# Nanobody mutations at the human PAC1 receptor

The surface this nanobody covers on the human pituitary adenylate cyclase-activating polypeptide type I receptor (PAC1) is a largely hydrophobic patch of helices and loops, with acidic residues along its edge. All complexes described here are models, and every binding outcome is a prediction drawn from them.

Target sequence: MGSMAHSDGIFKKEQAMCLEKIQRANELMGFNDSSPGCPGMWDNITCWKPAHVGEMVLVSCPELFRIFNPDQDMGVVSRNCTEDGWSEPFPHYFDACGFDEYESET

Starting nanobody: QVQLQESGGGLVEAGGSLRLSCLGSGLTSSFSIMGWFRQAPGKEREFVASINRGSGRTNYADSVKGRFTISRDNAKNTVYLQMSSLKPEDTAVYYCAGLLYFFLLVWGQGTQVTVSS

Backbone model:
């Protein structure tokens, strides 16, 4: 009976919740040629809500980053919605959230 | 499958030392940060120490600064906690944890450390 629970990793739960939120939010935004925007996005860390071109969205560092650095101040990461889509995160997650400084693979 | 295995726990007298080890298996080199946590009976789990994979930056809880040292051997995929000047208040189950990439938290099974006066 209790053996049905499994590798429901925090990642998969967060991803599923995000994808559902994004689907609902994108429907409400109604992006088109006259009102362009950036659709919501999951970047493997943060659930970014949809935005119109010209908006900046801010989020706090995820709880998982802070578990290993509880005394560190709360970090904030932003992205701009541009005509070409979402900008890169600023600052990068490792600078904002106190994680590793090594380069991510591309 | 990714796993963490702690070892080195046991009974030690106050003022003594222990070295805990945590071996990662089932992956090639992927924990971005690893650390140690502990939980005493009737208390919440608390952070003890952490070490970043790339930079090697360490963090310590105030209660253990100067007494505990975390270190890492990336070639062996192992992290260590050298505990010195142990106090009865350090008695707890010690858990190794690692953050795989940036989003998957993996825990070990825990190892008991008991410090007698």
């Amino acid at each position: 009976m209790g053996s049905m629970a499994h590798s429901d990793g925090i990642f998969k739960k967060e991803q599923a919740m995000c994808l559902e939120k994004i689907q609902r939010a994108n429907e409400l935004m109604g992006f088109n040629d006259s009102s362009p925007g950036c659709p919501g996005m999951w970047d493997n860390i943060t659930c970014w809500k949809p935005a119109h071109v010209g908006e900046m969205v801010l989020v706090s560092c995820p709880e998982l980053f802070r578990i290993f650095n509880p005394d560190q101040d709360m970090g904030v990461v932003s992205r701009n919605c541009t005509e070409d889509g979402w900008s890169e995160p600023f600052p990068h997650y490792f600078d904002a959230c106190g994680f590793d400084e090594y380069e991510s693979e591309t | 499958q990714v796993q963490l295995q702690e070892s080195g726990g046991g009974l030690v007298e106050a003022g003594g030392s222990l070295r805990l080890s945590c071996l990662g298996s089932g992956l090639t080199s992927s924990f971005s940060i690893m650390g140690w946590f502990r939980q005493a009976p009737g208390k919440e789990r608390e952070f003890v120490a952490s070490i970043n994979r790339g930079s090697g930056r360490t963090n310590y809880a105030d209660s253990v600064k100067g007494r505990f040292t975390i270190s890492r051997d990336n070639a062996k995929n192992t992290v260590y906690l050298q505990m010195s000047s142990l106090k009865p208040e350090d008695t707890a189950v010690y858990y190794c944890a690692g953050l795989l990439y940036f989003f998957l938290l993996v825990w070990g099974q825990g190892t008991q450390v008991t410090v007698s006066s």

Numbering runs sequentially along each chain and follows no antibody scheme. Mutations are always in the nanobody. Each mutant is compared with the parent, the best design up to that point, and is set aside unless it becomes the new parent.

## R53H

R53H is predicted to leave binding about the same. Arg53 in CDR2 only grazes the target's Asp100, and histidine does likewise. With no salt bridge to lose, giving up the positive charge apparently costs little.

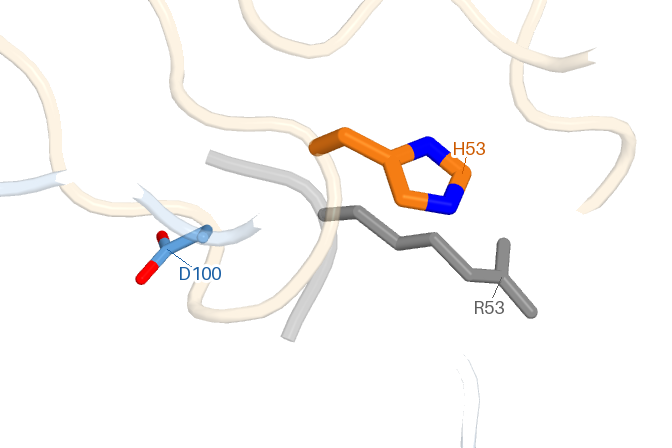
R53H beside the target's Asp100, with the old side chain in gray, the new one in orange and target residues in blue. Each close-up shows one of several predicted models, with close polar atoms joined by dashes; the text counts only contacts that most of the models share.

## L105Y

L105Y is expected to reduce affinity. Leu105 in CDR3 lies against the target's Leu64, Ile67 and Phe68, whereas the tyrosine mutant cannot be placed reliably. A longer, rigid ring with a polar tip may fit this hydrophobic spot poorly.

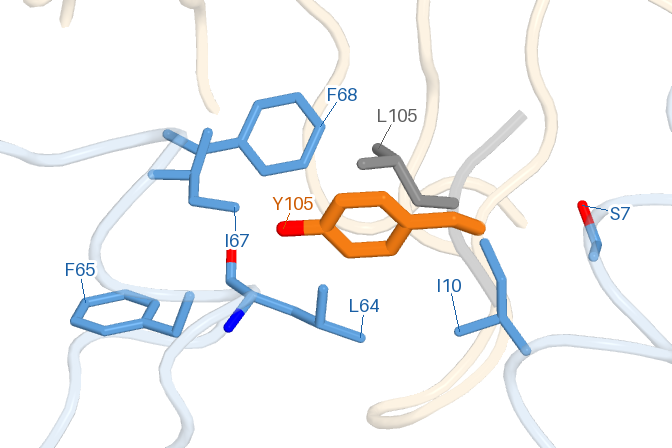
L105Y with target residues including Leu64, Ile67 and Phe68.

## G35E and L99M

With G35E and L99M, the nanobody is predicted to bind more weakly. Gly35 in CDR1 sits at the edge of the target's Phe68, and Leu99 in CDR3 nestles against Leu64, Phe65 and Phe68. The mutant's position is uncertain. Either a charge near the ring or a more flexible replacement for leucine could be responsible.

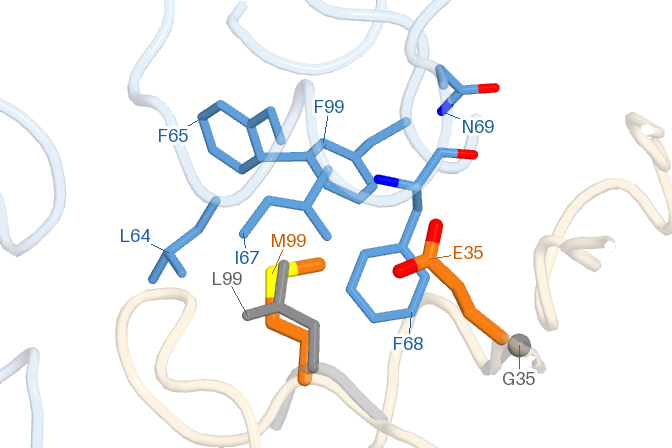
G35E and L99M laid onto the parent's pose, near the target's Leu64, Phe65 and Phe68.

## S32H and S55R

Together, S32H and S55R are expected to make little difference to affinity. Neither serine nor histidine at CDR1 position 32 holds a steady contact. In CDR2, Ser55 has a backbone hydrogen bond to the target's Asp100, which Arg55 merely brushes.

The nanobody also shifts. Its Arg57 gains a salt bridge with Asp100, its Phe102 reaches the target's Tyr93 and Phe94, and its Asp62 escapes the like charge of Asp71. Meanwhile, Leu99 and Leu105 lose the target's Leu64. These gains and losses may roughly cancel.

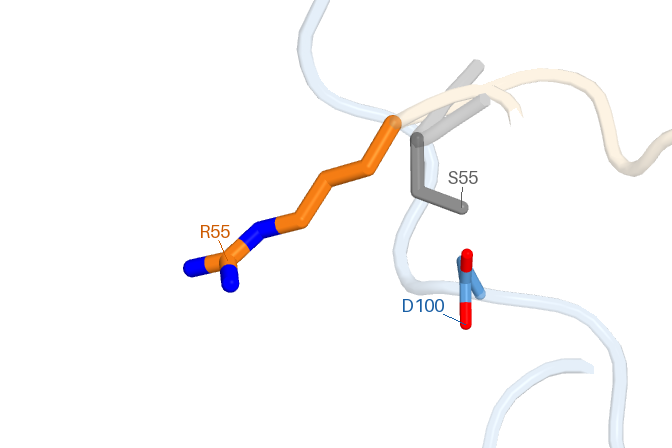
S55R beside the target's Asp100.

## F102G

F102G is predicted to diminish binding. Phe102 in CDR3 contacts the target's Ile45, Phe65 and Phe99, and without it the model finds no dependable arrangement. Glycine probably leaves this hydrophobic surface uncovered and makes the loop more flexible.

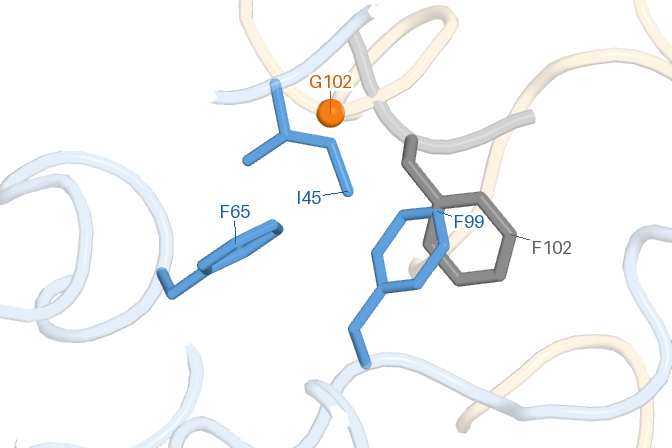
F102G with the target's Ile45, Phe65 and Phe99.

## F102V and L104F

The mutant carrying F102V and L104F is predicted to bind more tightly and becomes the parent. Val102 keeps the target's Phe99 and trades Ile45 and Phe65 for Pro62. Farther along CDR3, Phe104 rests on the target's Ile10, which leucine scarcely reached. Valine seems to preserve enough hydrophobic contact while the new ring adds some, though neither mutation can be credited alone.

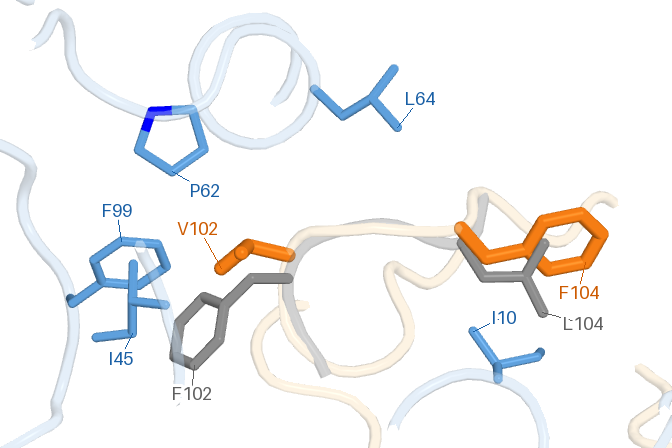
F102V and L104F, with the old binder laid onto the new pose, near the target's Ile10, Pro62 and Phe99.

## M34I

M34I is expected to reduce affinity sharply. Met34 in CDR1 has only marginal contact with the target's Phe68, so the contacts do not explain the loss or the mutant's uncertain placement. This position usually faces the nanobody's core, where isoleucine's branch next to the backbone might disturb the support for CDR1.

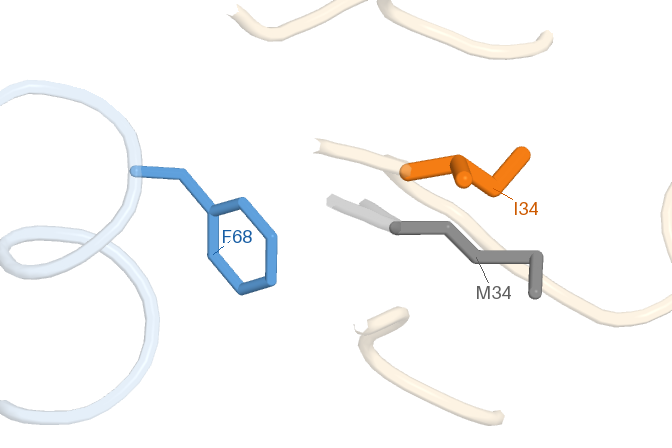
M34I near the target's Phe68.

## L27N and S50F

Combining L27N and S50F is predicted to diminish binding greatly, and no convincing complex emerges. Leu27 in CDR1 only skims the target's Ser7 and Asp8. Ser50 in CDR2 both touches Phe68 and hydrogen-bonds to its backbone. Phenylalanine cannot make that bond and may crowd the site, making S50F the likelier cause, though it is not tested alone.

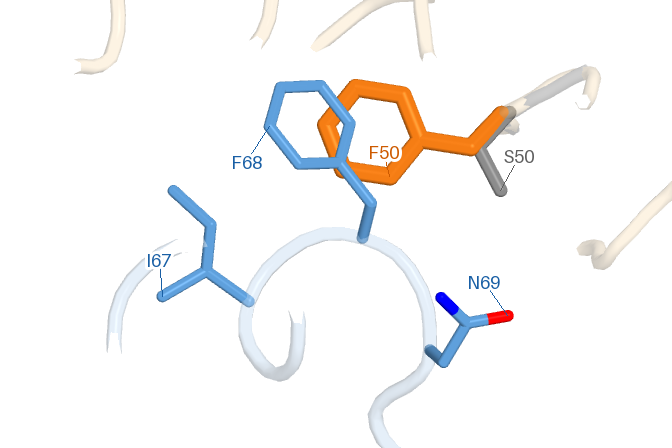
S50F laid onto the parent's pose, beside the target's Ile67, Phe68 and Asn69.

## S55A

The S55A mutant is predicted to bind more weakly. In this parent, Ser55 hydrogen-bonds to the target's Asp100 through both backbone and side chain. Alanine keeps the backbone bond and touches the target's Phe94, while the nanobody's Arg53 gains a hydrogen bond to the backbone of Glu101. These additions apparently do not replace the hydroxyl.

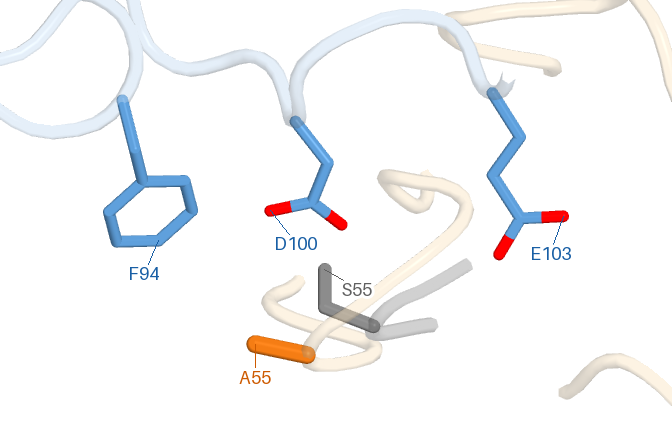
S55A with the target's Phe94, Asp100 and Glu103.

## G98L and Y101F

A large drop in affinity is expected from G98L with Y101F, both in CDR3. Gly98 lies just within reach of the target's Phe68, and Tyr101 leans on Phe11. The mutant has no well-defined docking position. Phenylalanine preserves the ring, so added bulk at 98 is a plausible cause, but loss of the tyrosine hydroxyl could also matter.

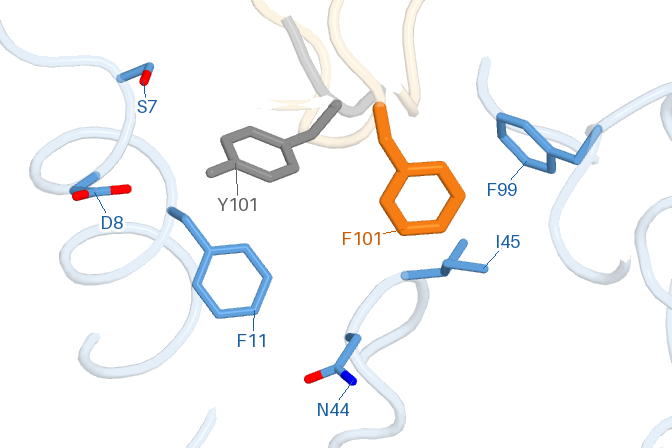
Y101F laid onto the parent's pose, with target residues including Ser7, Asp8 and Phe11.

## N52K and V102W

The nanobody with N52K and V102W is predicted to bind far more weakly. Asn52 in CDR2 hydrogen-bonds to the backbone of the target's Gly98 and lies against Asp100, while Val102 meets Pro62 and Phe99. The new contacts cannot be assigned with confidence. Lysine may be too long to keep the bond, and tryptophan may overfill a site that accepts valine or phenylalanine.

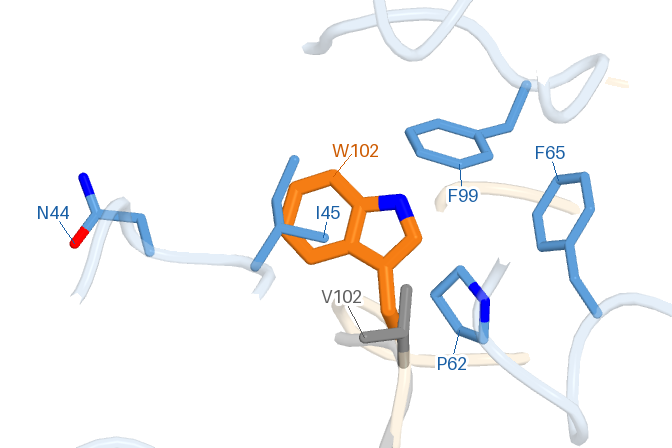
V102W with target residues including Pro62, Phe65 and Phe99.

## S55D

S55D is expected to reduce affinity. Aspartate loses serine's hydrogen bonds to the target's Asp100 and contacts Phe94 instead, while the nanobody's Gln109 picks up the target's Met1. As with alanine, the missing hydroxyl offers an explanation, perhaps compounded by repulsion between the aspartates. The earlier arginine mutant may have escaped a penalty because its shifted pose engages Asp100 through Arg57.

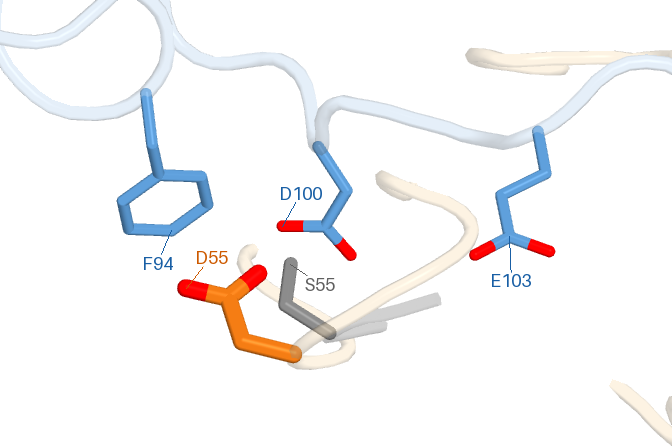
S55D with the target's Phe94, Asp100 and Glu103.

## G35E

On its own, G35E is predicted to diminish binding severely. Gly35 makes only glancing contact with the target's Phe68, yet with glutamate the modeled complex becomes unreliable. Glycine probably leaves room for the ring, where a carboxylate would be both crowded and cut off from water. G35E could therefore account for the earlier result with L99M, although the parent differs.

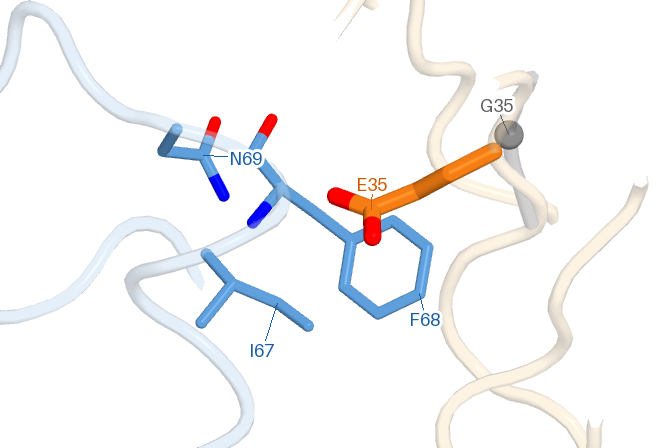
G35E laid onto the parent's pose, near the target's Ile67, Phe68 and Asn69.

## V102G and F103A

Pairing V102G with F103A is expected to reduce affinity substantially. Val102 covers the target's Pro62 and Phe99, and Phe103 sits among Phe11, Glu14, Trp42 and Ile45. Trimming both removes much of CDR3's hydrophobic surface, which probably explains why the mutant finds no clear resting place.

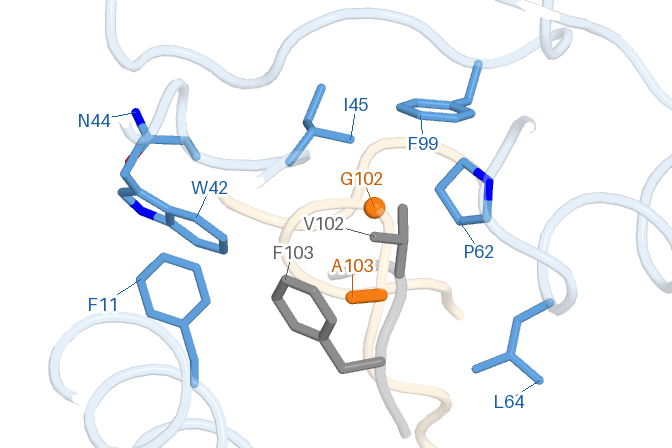
V102G and F103A with target residues including Phe11, Trp42, Pro62 and Phe99.

## M34V and V102G

With M34V and V102G, the nanobody is predicted to bind much more weakly, and its orientation is unresolved. Met34 hardly contacts the target's Phe68, but valine branches next to the backbone just as isoleucine does. Glycine at 102 removes the side chain that meets Pro62 and Phe99. Both echo earlier predicted losses, so either could contribute.

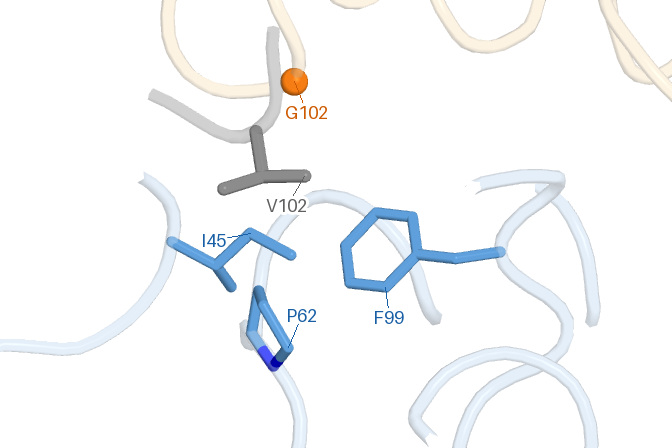
V102G laid onto the parent's pose, beside the target's Ile45, Pro62 and Phe99.

## L27K

L27K is predicted to boost binding strongly, and this mutant becomes the parent. Where leucine only skirts the target's Ser7 and Asp8, lysine forms a salt bridge with Glu105. The nanobody's Tyr101 also gains a hydrogen bond to Glu105, its Phe103 reaches Ile10, and its Trp107 pairs backbone to backbone with the target's Ser3. A long, positive side chain appears to suit this acidic edge and may help neighboring contacts settle.

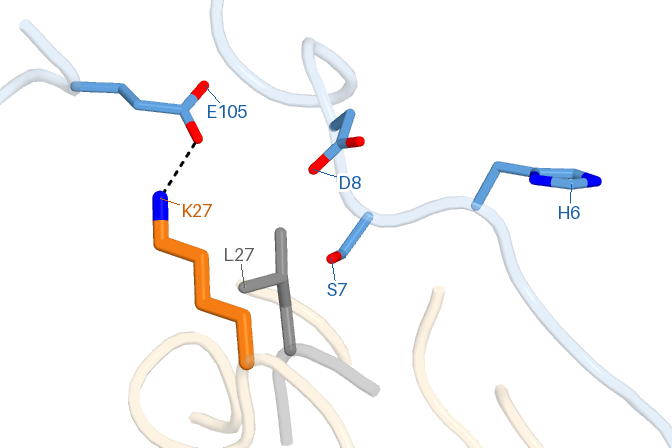
L27K with the target's His6, Ser7, Asp8 and Glu105.

## A97V

Affinity is expected to fall steeply with A97V. Ala97, at the base of CDR3, directly contacts the target's Phe68, and the valine mutant yields no trustworthy complex. Both side chains are nonpolar, so the likely problem is a lack of room for valine's extra methyl groups.

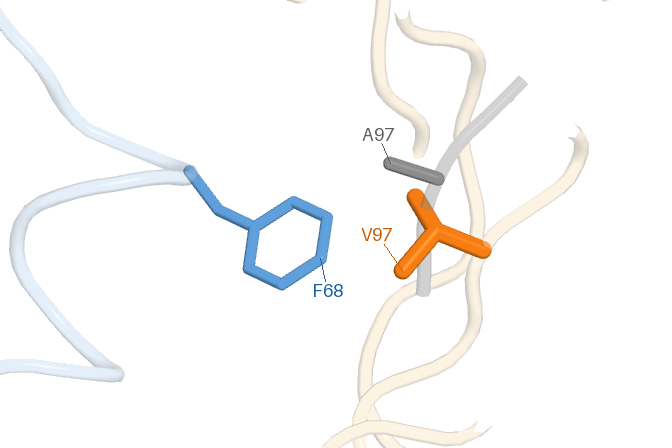
A97V beside the target's Phe68.

## V102N and F103E

Together, V102N and F103E are predicted to diminish binding markedly, leaving the mutant's placement in doubt. In the parent, Val102 meets the target's Pro62 and Phe99, and Phe103 contacts Ile10, Phe11, Glu14 and Trp42. Polar replacements probably suit these mostly hydrophobic surroundings poorly, and the new glutamate may also repel Glu14.

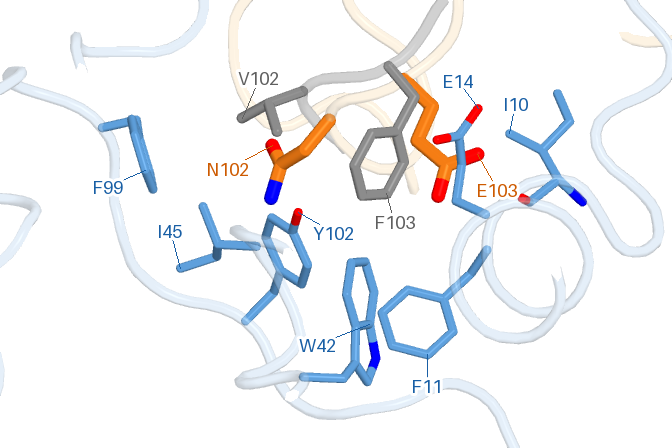
V102N and F103E laid onto the parent's pose, with target residues including Phe11, Glu14, Trp42 and Phe99.

## S32I and M34F

The combination of S32I and M34F is expected to enhance affinity and is carried forward. Ser32 barely reaches the target's Phe65, whereas isoleucine fits against Phe65, Phe99 and Tyr102. Phe34, like methionine, stays at the fringe of Phe68. The new hydrophobic contacts point to Ile32, though the mutations are not separated. Phenylalanine's acceptance at 34 suggests that isoleucine's problem there is shape more than size.

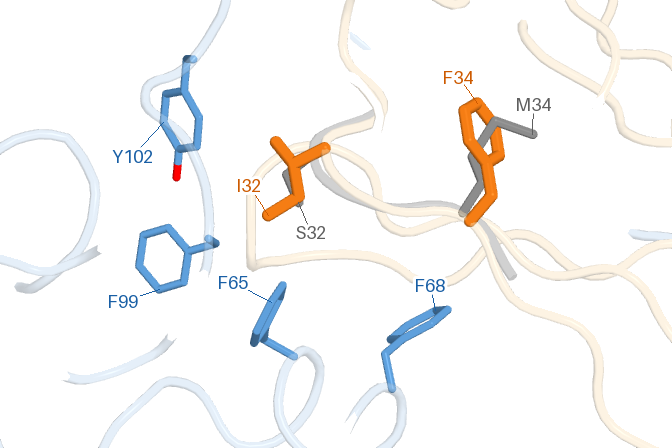
S32I and M34F with the target's Phe65, Phe68, Phe99 and Tyr102.

## The resulting design

The best design carries L27K, S32I, M34F, F102V and L104F. It is predicted to bind far more tightly than the starting nanobody, and its interface is modeled with confidence.

Final nanobody: QVQLQESGGGLVEAGGSLRLSCLGSGKTSSFIIFGWFRQAPGKEREFVASINRGSGRTNYADSVKGRFTISRDNAKNTVYLQMSSLKPEDTAVYYCAGLLYVFFLVWGQGTQVTVSS

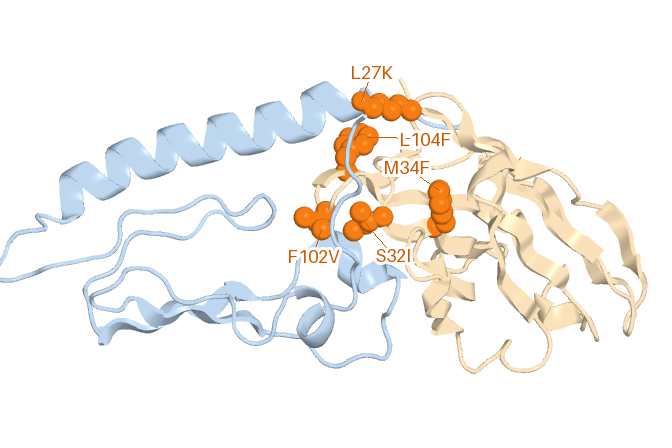
The whole final complex, with the target in pale blue, the binder in pale orange and the side chains that differ from the start as orange spheres.

## What this target wants from a binder

The predictions favor a close, mostly nonpolar fit around the target's Phe68, supplied by the binder's Ile33, Phe37, Phe47, Ala97, Leu99 and Leu105, with Ser50 bonding to its backbone. Space appears scarce here: they favor keeping glycine at 35, alanine at 97 and leucine at 105, and less certainly serine at 50 and glycine at 98.

They also favor hydrophobic cover for the neighboring surface. The binder's Ile32 meets the target's Phe65, Phe99 and Tyr102, its Val102 meets Pro62 and Phe99, and its aromatic residues at 101, 103 and 104 cover the area around Ile10 and Phe11. Much of this support comes from paired mutations, so individual contributions remain uncertain.

At the acidic edge, the models prefer positive charges and hydrogen-bond donors. The clearest case is the binder's Lys27, which pairs with the target's Asp8 and Glu105 in the final complex. Ser55 bonds to the target's Asp100, Asn52 to the backbone of Gly98, and Tyr101 to Glu105.

The predictions argue against added bulk or charge beside the target's Phe68. In the binder, they disfavor stripping the side chains at 102 and 103 or making them polar, alanine or aspartate at 55, and branching next to the backbone at 34.